# Design review: a minibinder against a Calditrichota DUF448 protein

The target was a DUF448 domain-containing protein from a Calditrichota bacterium, possibly a single domain of it. Its site combined an exposed strand edge with a neighbouring helix.

Target sequence: MRLSEISRLTNHLWLKRKNRYREIIMINYDYTLTHYDSPITGRGKYITRSESKLEQRICKELREHWPAAQDIKVEIIEITRERHLVEA

Starting binder, 73 residues: MPGPRNVTLRVRVVLESDDGIVGVYDMTVVTRQESPGEAEAVERHQREDAERFVGFARRMFEQNVRELREAAQ

In silico complex, binder last:
């Protein structure tokens, strides 16, 4: 193994450790639904590590909690991302 | 002869951990009251919805706090 290859490997490992982050996503949302013919509206906060299908996931939480919920709609108002440097 | 009306209940839950993490959750429910004779049933239904919402808010807050603390470690 040549000195240049060792240097590249060392630099690569150093950069990976220096830039490691743990990301968390904080979502403020509004919701509406109908429960036994009564309209319900509200606001909530959802904290997660994945942006995948956020509205669907929040709708699922609401549906699981409101057993007769119909017409669930979620509007994401604000997404804030926090990155936490992982200790090397 | 009193007609139908909408009865509104608004609930706000504010939760705070010992280390200052704050969660605010709110709900507004509007329930149709067709006559004065239904007033007690409407109140009971809205109280049940409010109690359910408090449980939801507490659960969501605990989950959110856990996520925040795990990310900080």
């Amino acid at each position: 193994m040549r000195l240049s290859e060792i240097s590249r490997l060392t630099n690569h490992l150093w950069l990976k450790r220096k830039n490691r982050y743990r990301e968390i996503i904080m979502i403020n949302y509004d919701y509406t639904l109908t429960h036994y013919d009564s309209p319900i509206t509200g606001r909530g906060k959802y904290i997660t590590r994945s942006e995948s299908k956020l509205e669907q996931r929040i709708c699922k939480e609401l549906r699981e909690h409101w057993p007769a919920a119909q017409d669930i709609k979620v509007e994401i108002i604000e997404i804030t991302r926090e990155r936490h440097l992982v200790e090397a | 002869m009193p007609g139908p009306r909408n009865v509104t209940l608004r609930v706000r839950v504010v939760l705070e951990s010992d280390d200052g993490i704050v969660g605010v959750y709110d709900m507004t429910v509007v329930t149709r009251q067709e006559s004065p004779g239904e007033a007690e049933a409407v109140e009971r239904h809205q109280r049940e919805d409010a109690e359910r919402f408090v449980g939801f808010a507490r659960r969501m807050f605990e989950q959110n706090v856990r996520e925040l603390r795990e990310a900080a470690q």

The binder's second strand initially paired with the target's backbone at Pro39, Thr41 and Arg43. Its helix ran past the target's Trp66, His65 and Tyr46 toward Ile47 and Arg49. All structures and outcomes here were computed from predicted interfaces, not measured.

## 1. Pro2Ser

Pro2Ser performed about the same as the starting design in silico and was not kept. Neither residue made steady contact with the target from this loop near the binder's N-terminus.

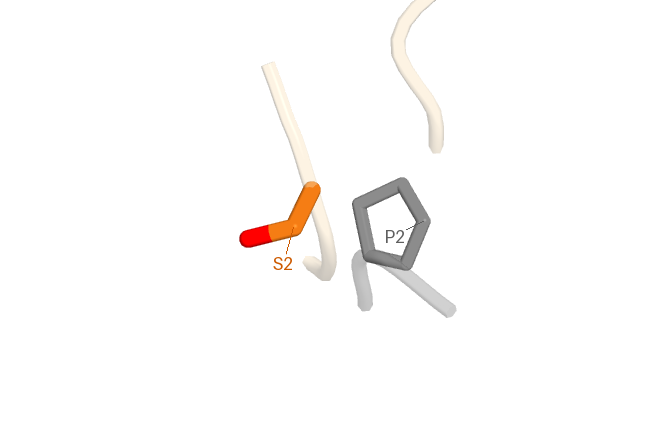
Pro2Ser, with the old side chain gray and the new one orange; target residues, blue in close-ups, are too distant to appear. Only one of the repeated predictions is pictured each time, with dashes for its possible hydrogen bonds; a bond that most other predictions lack is treated as absent in the text.

## 2. Val30Tyr/Phe56Arg

Val30Tyr/Phe56Arg underperformed the start by a wide margin. Binder Val30 had paired with the backbone of target Pro39, while binder Phe56 lay against the target's Glu61, Leu62 and His65. The candidate could not be placed reliably, leaving its contacts and each swap's share of the loss unknown.

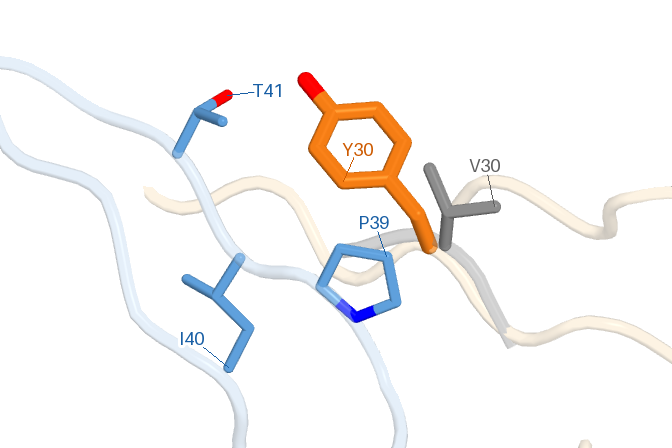
Val30Tyr laid onto the earlier pose, beside target Pro39, Ile40 and Thr41.

## 3. Val29Leu/Phe53His

Val29Leu/Phe53His outperformed the start in silico and became the best design so far. On the binder's strand, Leu29 still met target Ile40, and on its helix, His53 still met target Trp66. Binder His45 gained a hydrogen bond to target Ser38, while binder Asp26 lost some hydrogen bonding to target Tyr31 and Arg43. The fit may have shifted subtly, but neither swap could be credited alone.

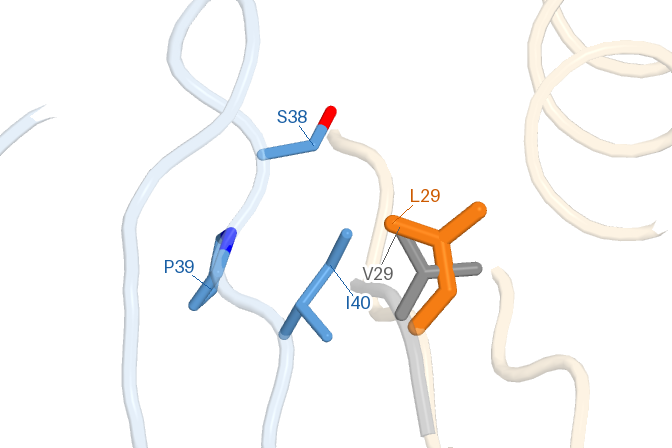
Val29Leu with target Ser38, Pro39 and Ile40.

## 4. Met27Tyr/Arg52Ile

Met27Tyr/Arg52Ile greatly underperformed the best design so far. Binder Met27 had rested on target Ile40, whereas tyrosine only grazed the target's Tyr31, Thr41 and Gly42. On the binder's helix, Ile52 retained packing with target Trp66 but not His65. Either loss could have contributed.

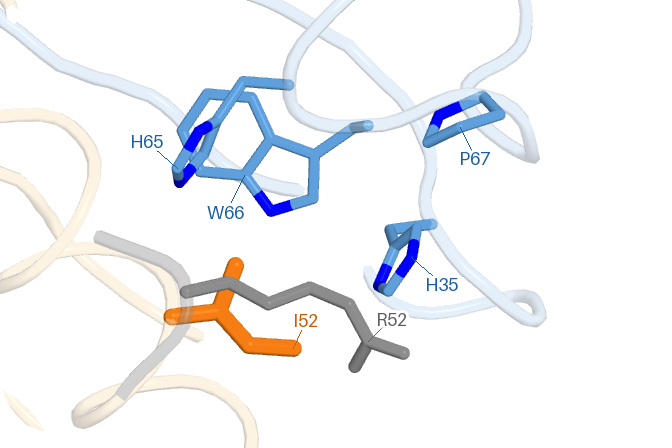
Arg52Ile with target His35, His65, Trp66 and Pro67.

## 5. Asn6Asp

Asn6Asp made no appreciable difference in silico and was set aside. This position on the binder's first strand had no lasting target contact, with or without the negative charge.

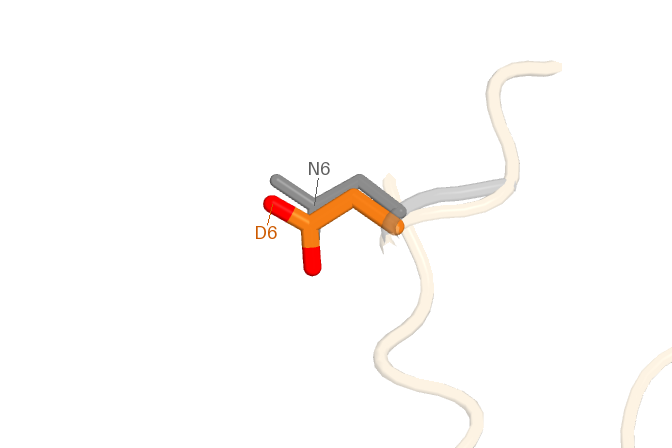
Asn6Asp, with no target residue near enough to draw.

## 6. Phe56Gln

With Phe56Gln, the candidate underperformed severely. The binder's aromatic ring had spanned target Glu61, Leu62, His65 and Trp66. Glutamine packed only against His65 and hydrogen-bonded to Trp66, suggesting that a polar bond could not replace broad coverage of the target's helix.

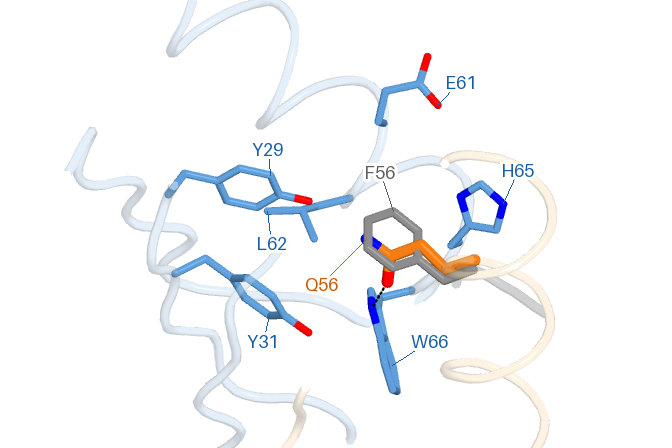
Phe56Gln with target Glu61, Leu62, His65 and Trp66.

## 7. Glu70Met

Glu70Met came out level with the best design so far and was not adopted. Near the end of the binder's helix, methionine gave up a salt bridge to target Arg49 while preserving a backbone hydrogen bond with target Arg22. That bridge therefore appeared dispensable.

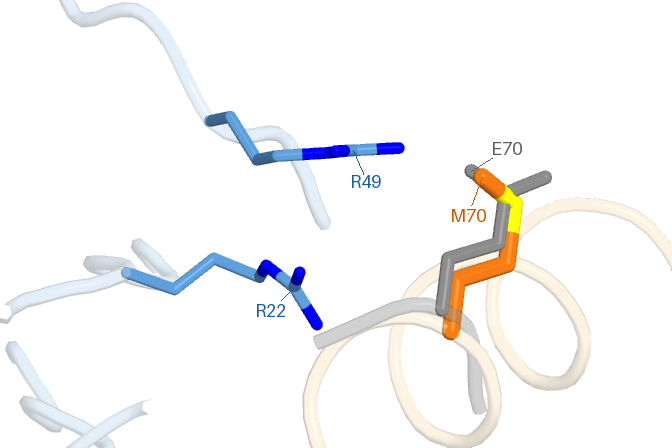
Glu70Met with target Arg22 and Arg49.

## 8. Glu67Asp

Glu67Asp underperformed in silico. From the binder's helix, glutamate had packed against target Ile47 and formed a salt bridge with target Arg49. Aspartate, equally charged but one methylene shorter, only brushed the target's Thr48 and Arg49, so reach probably mattered here.

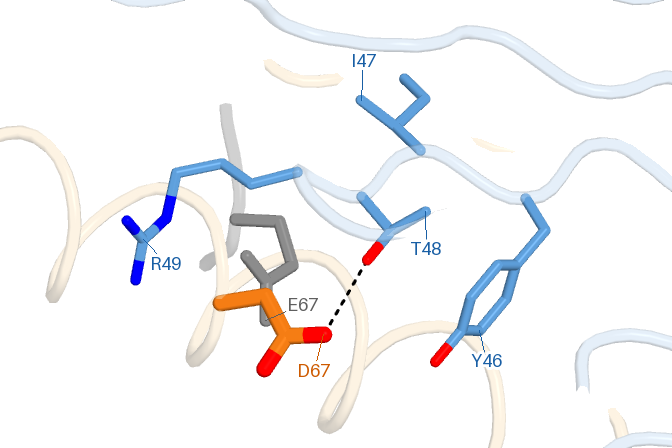
Glu67Asp with target Ile47, Thr48 and Arg49.

## 9. Asn64Ile/Glu70Trp

The helix swaps Asn64Ile/Glu70Trp together underperformed the best design so far. Binder Asn64 had hydrogen-bonded to the backbone of target Lys45 and Ile47, where isoleucine could only pack. Binder Trp70 traded the salt bridge for packing against target Arg22, Ile24 and Arg49. Since losing that bridge had been tolerated, the missing hydrogen bonds were a plausible cause, though tryptophan's bulk could not be excluded.

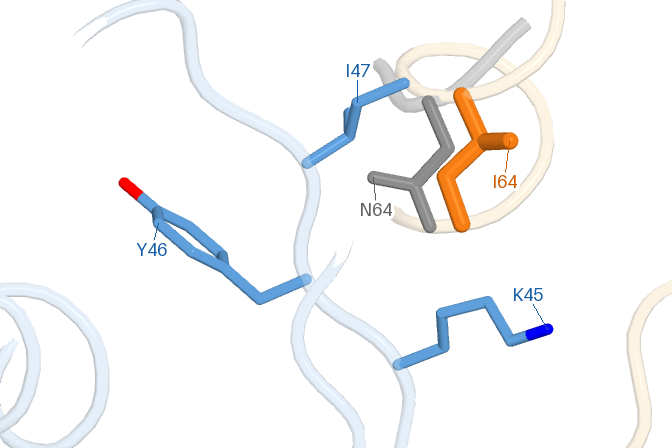
Asn64Ile with target Lys45, Tyr46 and Ile47.

## 10. Met60Tyr

Met60Tyr underperformed heavily in silico. Methionine had extended from the binder's helix to target Tyr46 and Glu61. No dependable bound arrangement emerged with tyrosine, perhaps because a rigid ring could not fit where a flexible chain had.

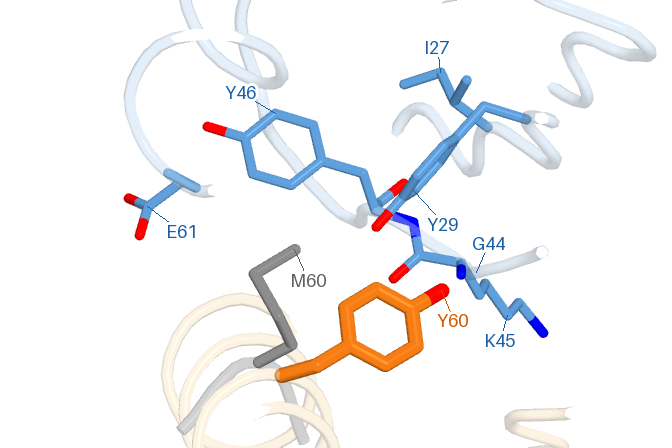
Met60Tyr laid onto the earlier pose, among target Tyr29, Tyr46 and Glu61.

## 11. Asn64Ser

Asn64Ser outperformed the best design so far by a large margin in silico and was carried forward. Serine kept the packing and the hydrogen bond to the backbone at target Ile47, but released target Lys45 and Tyr46. The binder's Val22 and Tyr25 now hydrogen-bonded with Lys45, and Tyr25 also packed against it. A smaller side chain may have let the binder's strand settle closer while retaining a hydrogen bond that isoleucine could not offer.

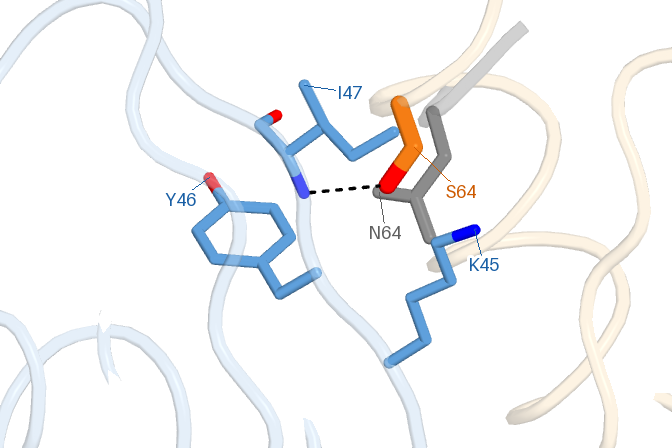
Asn64Ser with target Lys45, Tyr46 and Ile47.

## 12. Asp49Ile/Phe56Leu

Asp49Ile/Phe56Leu sharply underperformed the new best design. At binder position 49, hydrogen bonds to target His35 and Trp66 gave way to packing. Binder Leu56 held on to target His65 but lost the ring's contacts with target Tyr29, Glu61, Leu62 and Trp66. That shrinking footprint echoed Phe56Gln, although leucine's effect was not isolated.

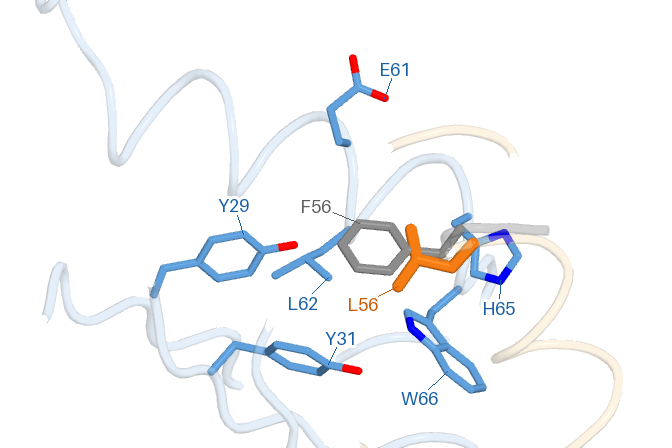
Phe56Leu with target Tyr29, Glu61, Leu62, His65 and Trp66.

## 13. Thr28Val

Thr28Val left computed performance essentially unchanged and was not retained. The binder's strand paired with target Thr41 through backbone atoms, which the similarly shaped valine supplied just as well.

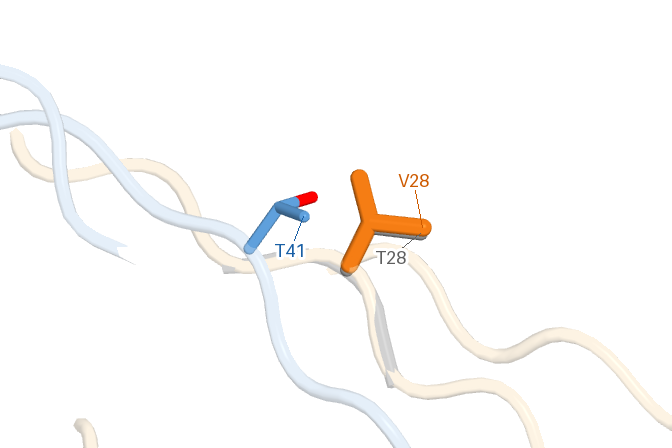
Thr28Val with target Thr41.

## 14. Tyr25Arg/Glu67Lys

The candidate carrying Tyr25Arg/Glu67Lys underperformed drastically. Binder Tyr25 had lain over target Gly44 and Lys45, and binder Glu67 had engaged target Ile47, Thr48 and Arg49. Added positive charge near the target's lysine and arginine may have been repulsive, but the predicted placement was too uncertain to show this.

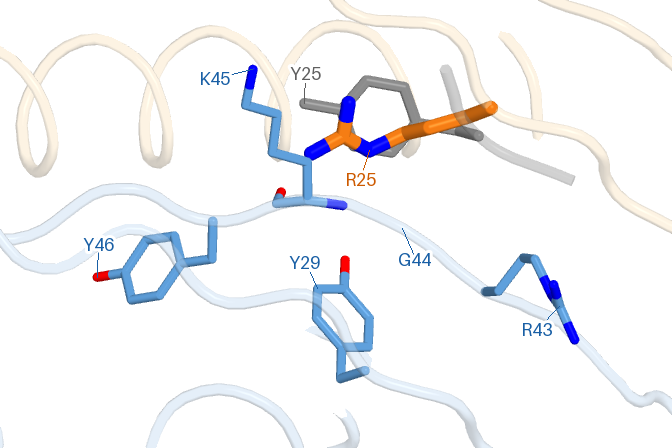
Tyr25Arg laid onto the earlier pose, beside target Arg43, Gly44 and Lys45.

## 15. His45Ser

His45Ser roughly matched the best design so far, which stayed in place. On the binder's helix, histidine had touched target Tyr36 and hydrogen-bonded to target Ser38. Serine made no steady contact, so those interactions seemed to contribute little.

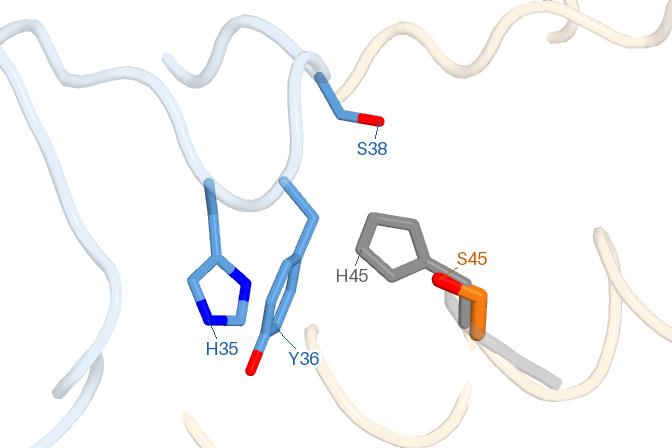
His45Ser with target His35, Tyr36 and Ser38.

## 16. Asp49Glu/Met60Arg

In silico, Asp49Glu/Met60Arg greatly underperformed. Binder Glu49 preserved the hydrogen bonds to target His35 and Trp66. Binder Arg60 gained a salt bridge with target Glu61 but lost target Tyr29, and the binder's Met27 and His53 came away from Trp66. Disturbed packing may have outweighed the new charge pair, with either swap potentially responsible.

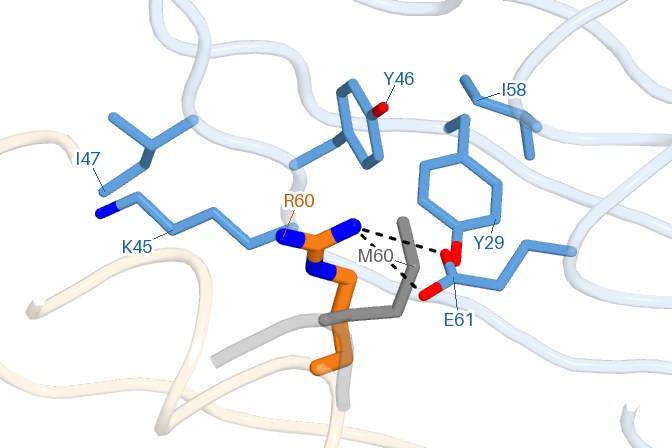
Met60Arg with target Tyr29, Tyr46, Ile58 and Glu61.

## 17. Met60Gly/Leu68Thr

Met60Gly/Leu68Thr underperformed by a wide margin. Binder Met60 had nestled against target Tyr29, Tyr46 and Glu61, and binder Leu68 against target Ile24 and Ile47. No trustworthy complex was predicted. Both swaps removed nonpolar surface, and glycine may also have loosened the helix.

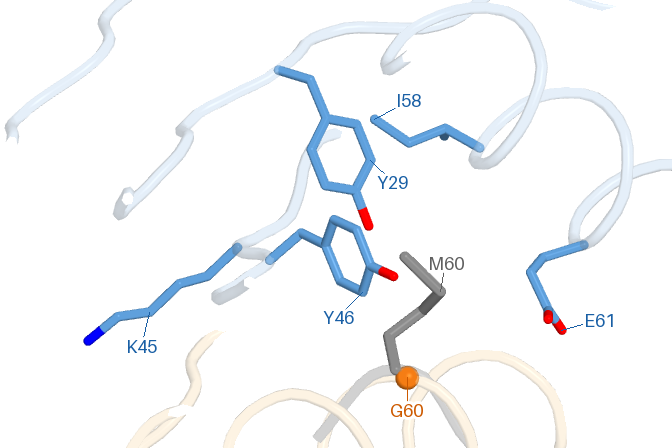
Met60Gly laid onto the earlier pose, among target Tyr29, Tyr46 and Glu61.

## 18. Gln73Asn

Gln73Asn was effectively neutral in silico and was left out. The binder's terminal residue only skimmed target Val86 at either side-chain length.

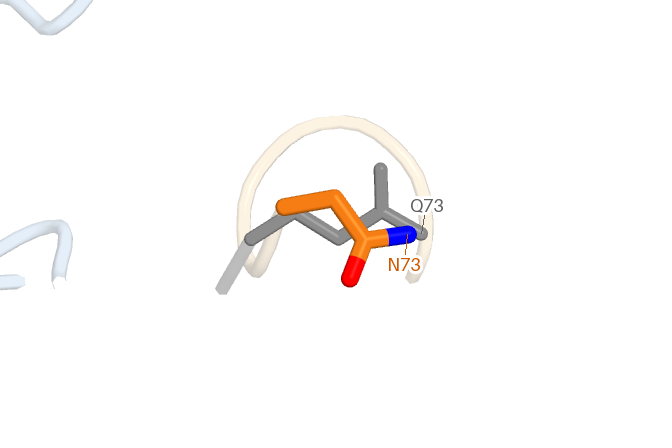
Gln73Asn, with no target residue close enough to appear.

## 19. Gln63Ile

Gln63Ile performed on a par with the best design so far and was not taken up. On the binder's helix, a hydrogen bond to target Glu61 was replaced by packing against target Tyr46 and Glu61, and binder Met60 reached target Ile58. The gains and loss apparently balanced.

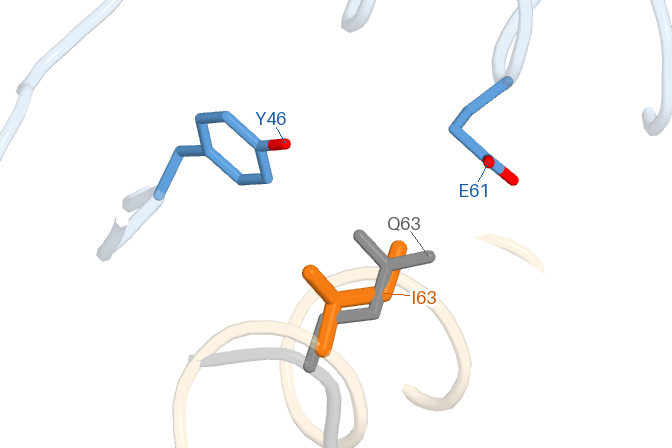
Gln63Ile with target Tyr46 and Glu61.

## The overall best design

Candidate 11, carrying Val29Leu/Phe53His/Asn64Ser, was the overall best. It far outperformed the start in silico, and its interface was predicted with confidence.

Final sequence: MPGPRNVTLRVRVVLESDDGIVGVYDMTLVTRQESPGEAEAVERHQREDAERHVGFARRMFEQSVRELREAAQ

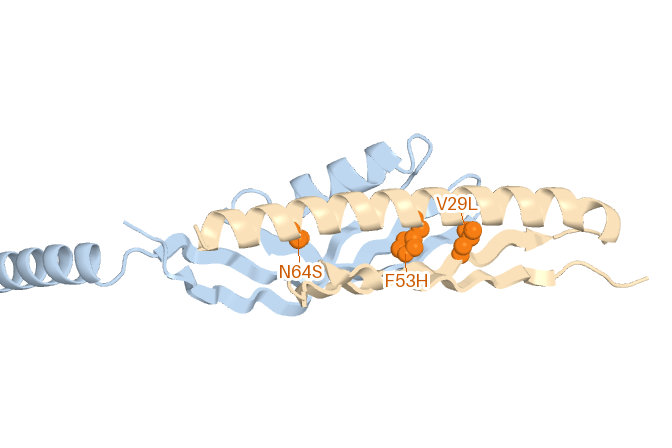
The whole final complex, with the target pale blue, the binder pale orange and side chains that differ from the start as orange spheres.

## What this target wants from a binder

The predictions favored a binder strand paired with the target's Pro39 to Arg43 edge, alongside a helix presenting well-fitted nonpolar side chains. Binder position 56 did best with phenylalanine spread across the target's helix, and position 60 with flexible methionine against target Tyr29 and Tyr46. Binder position 64 favored a small hydrogen-bonding serine facing the backbone of target Ile47, and position 67 a glutamate long enough to reach target Arg49.

The binder's Leu29 and His53 were favored as a pair. Its Tyr25, Met27, Val30, Asp49, Arg52 and Leu68 looked prudent to keep, though they were changed only in double swaps. Binder positions 2, 6, 28, 45, 63, 70 and 73 tolerated the single swaps tried.

The predictions argued against removing the binder's ring at 56, placing tyrosine at 60 or shortening the acid at 67. Less directly, paired swaps cautioned against arginine or glycine at 60, isoleucine at 64, and positive charges facing the target's Lys45 and Arg49.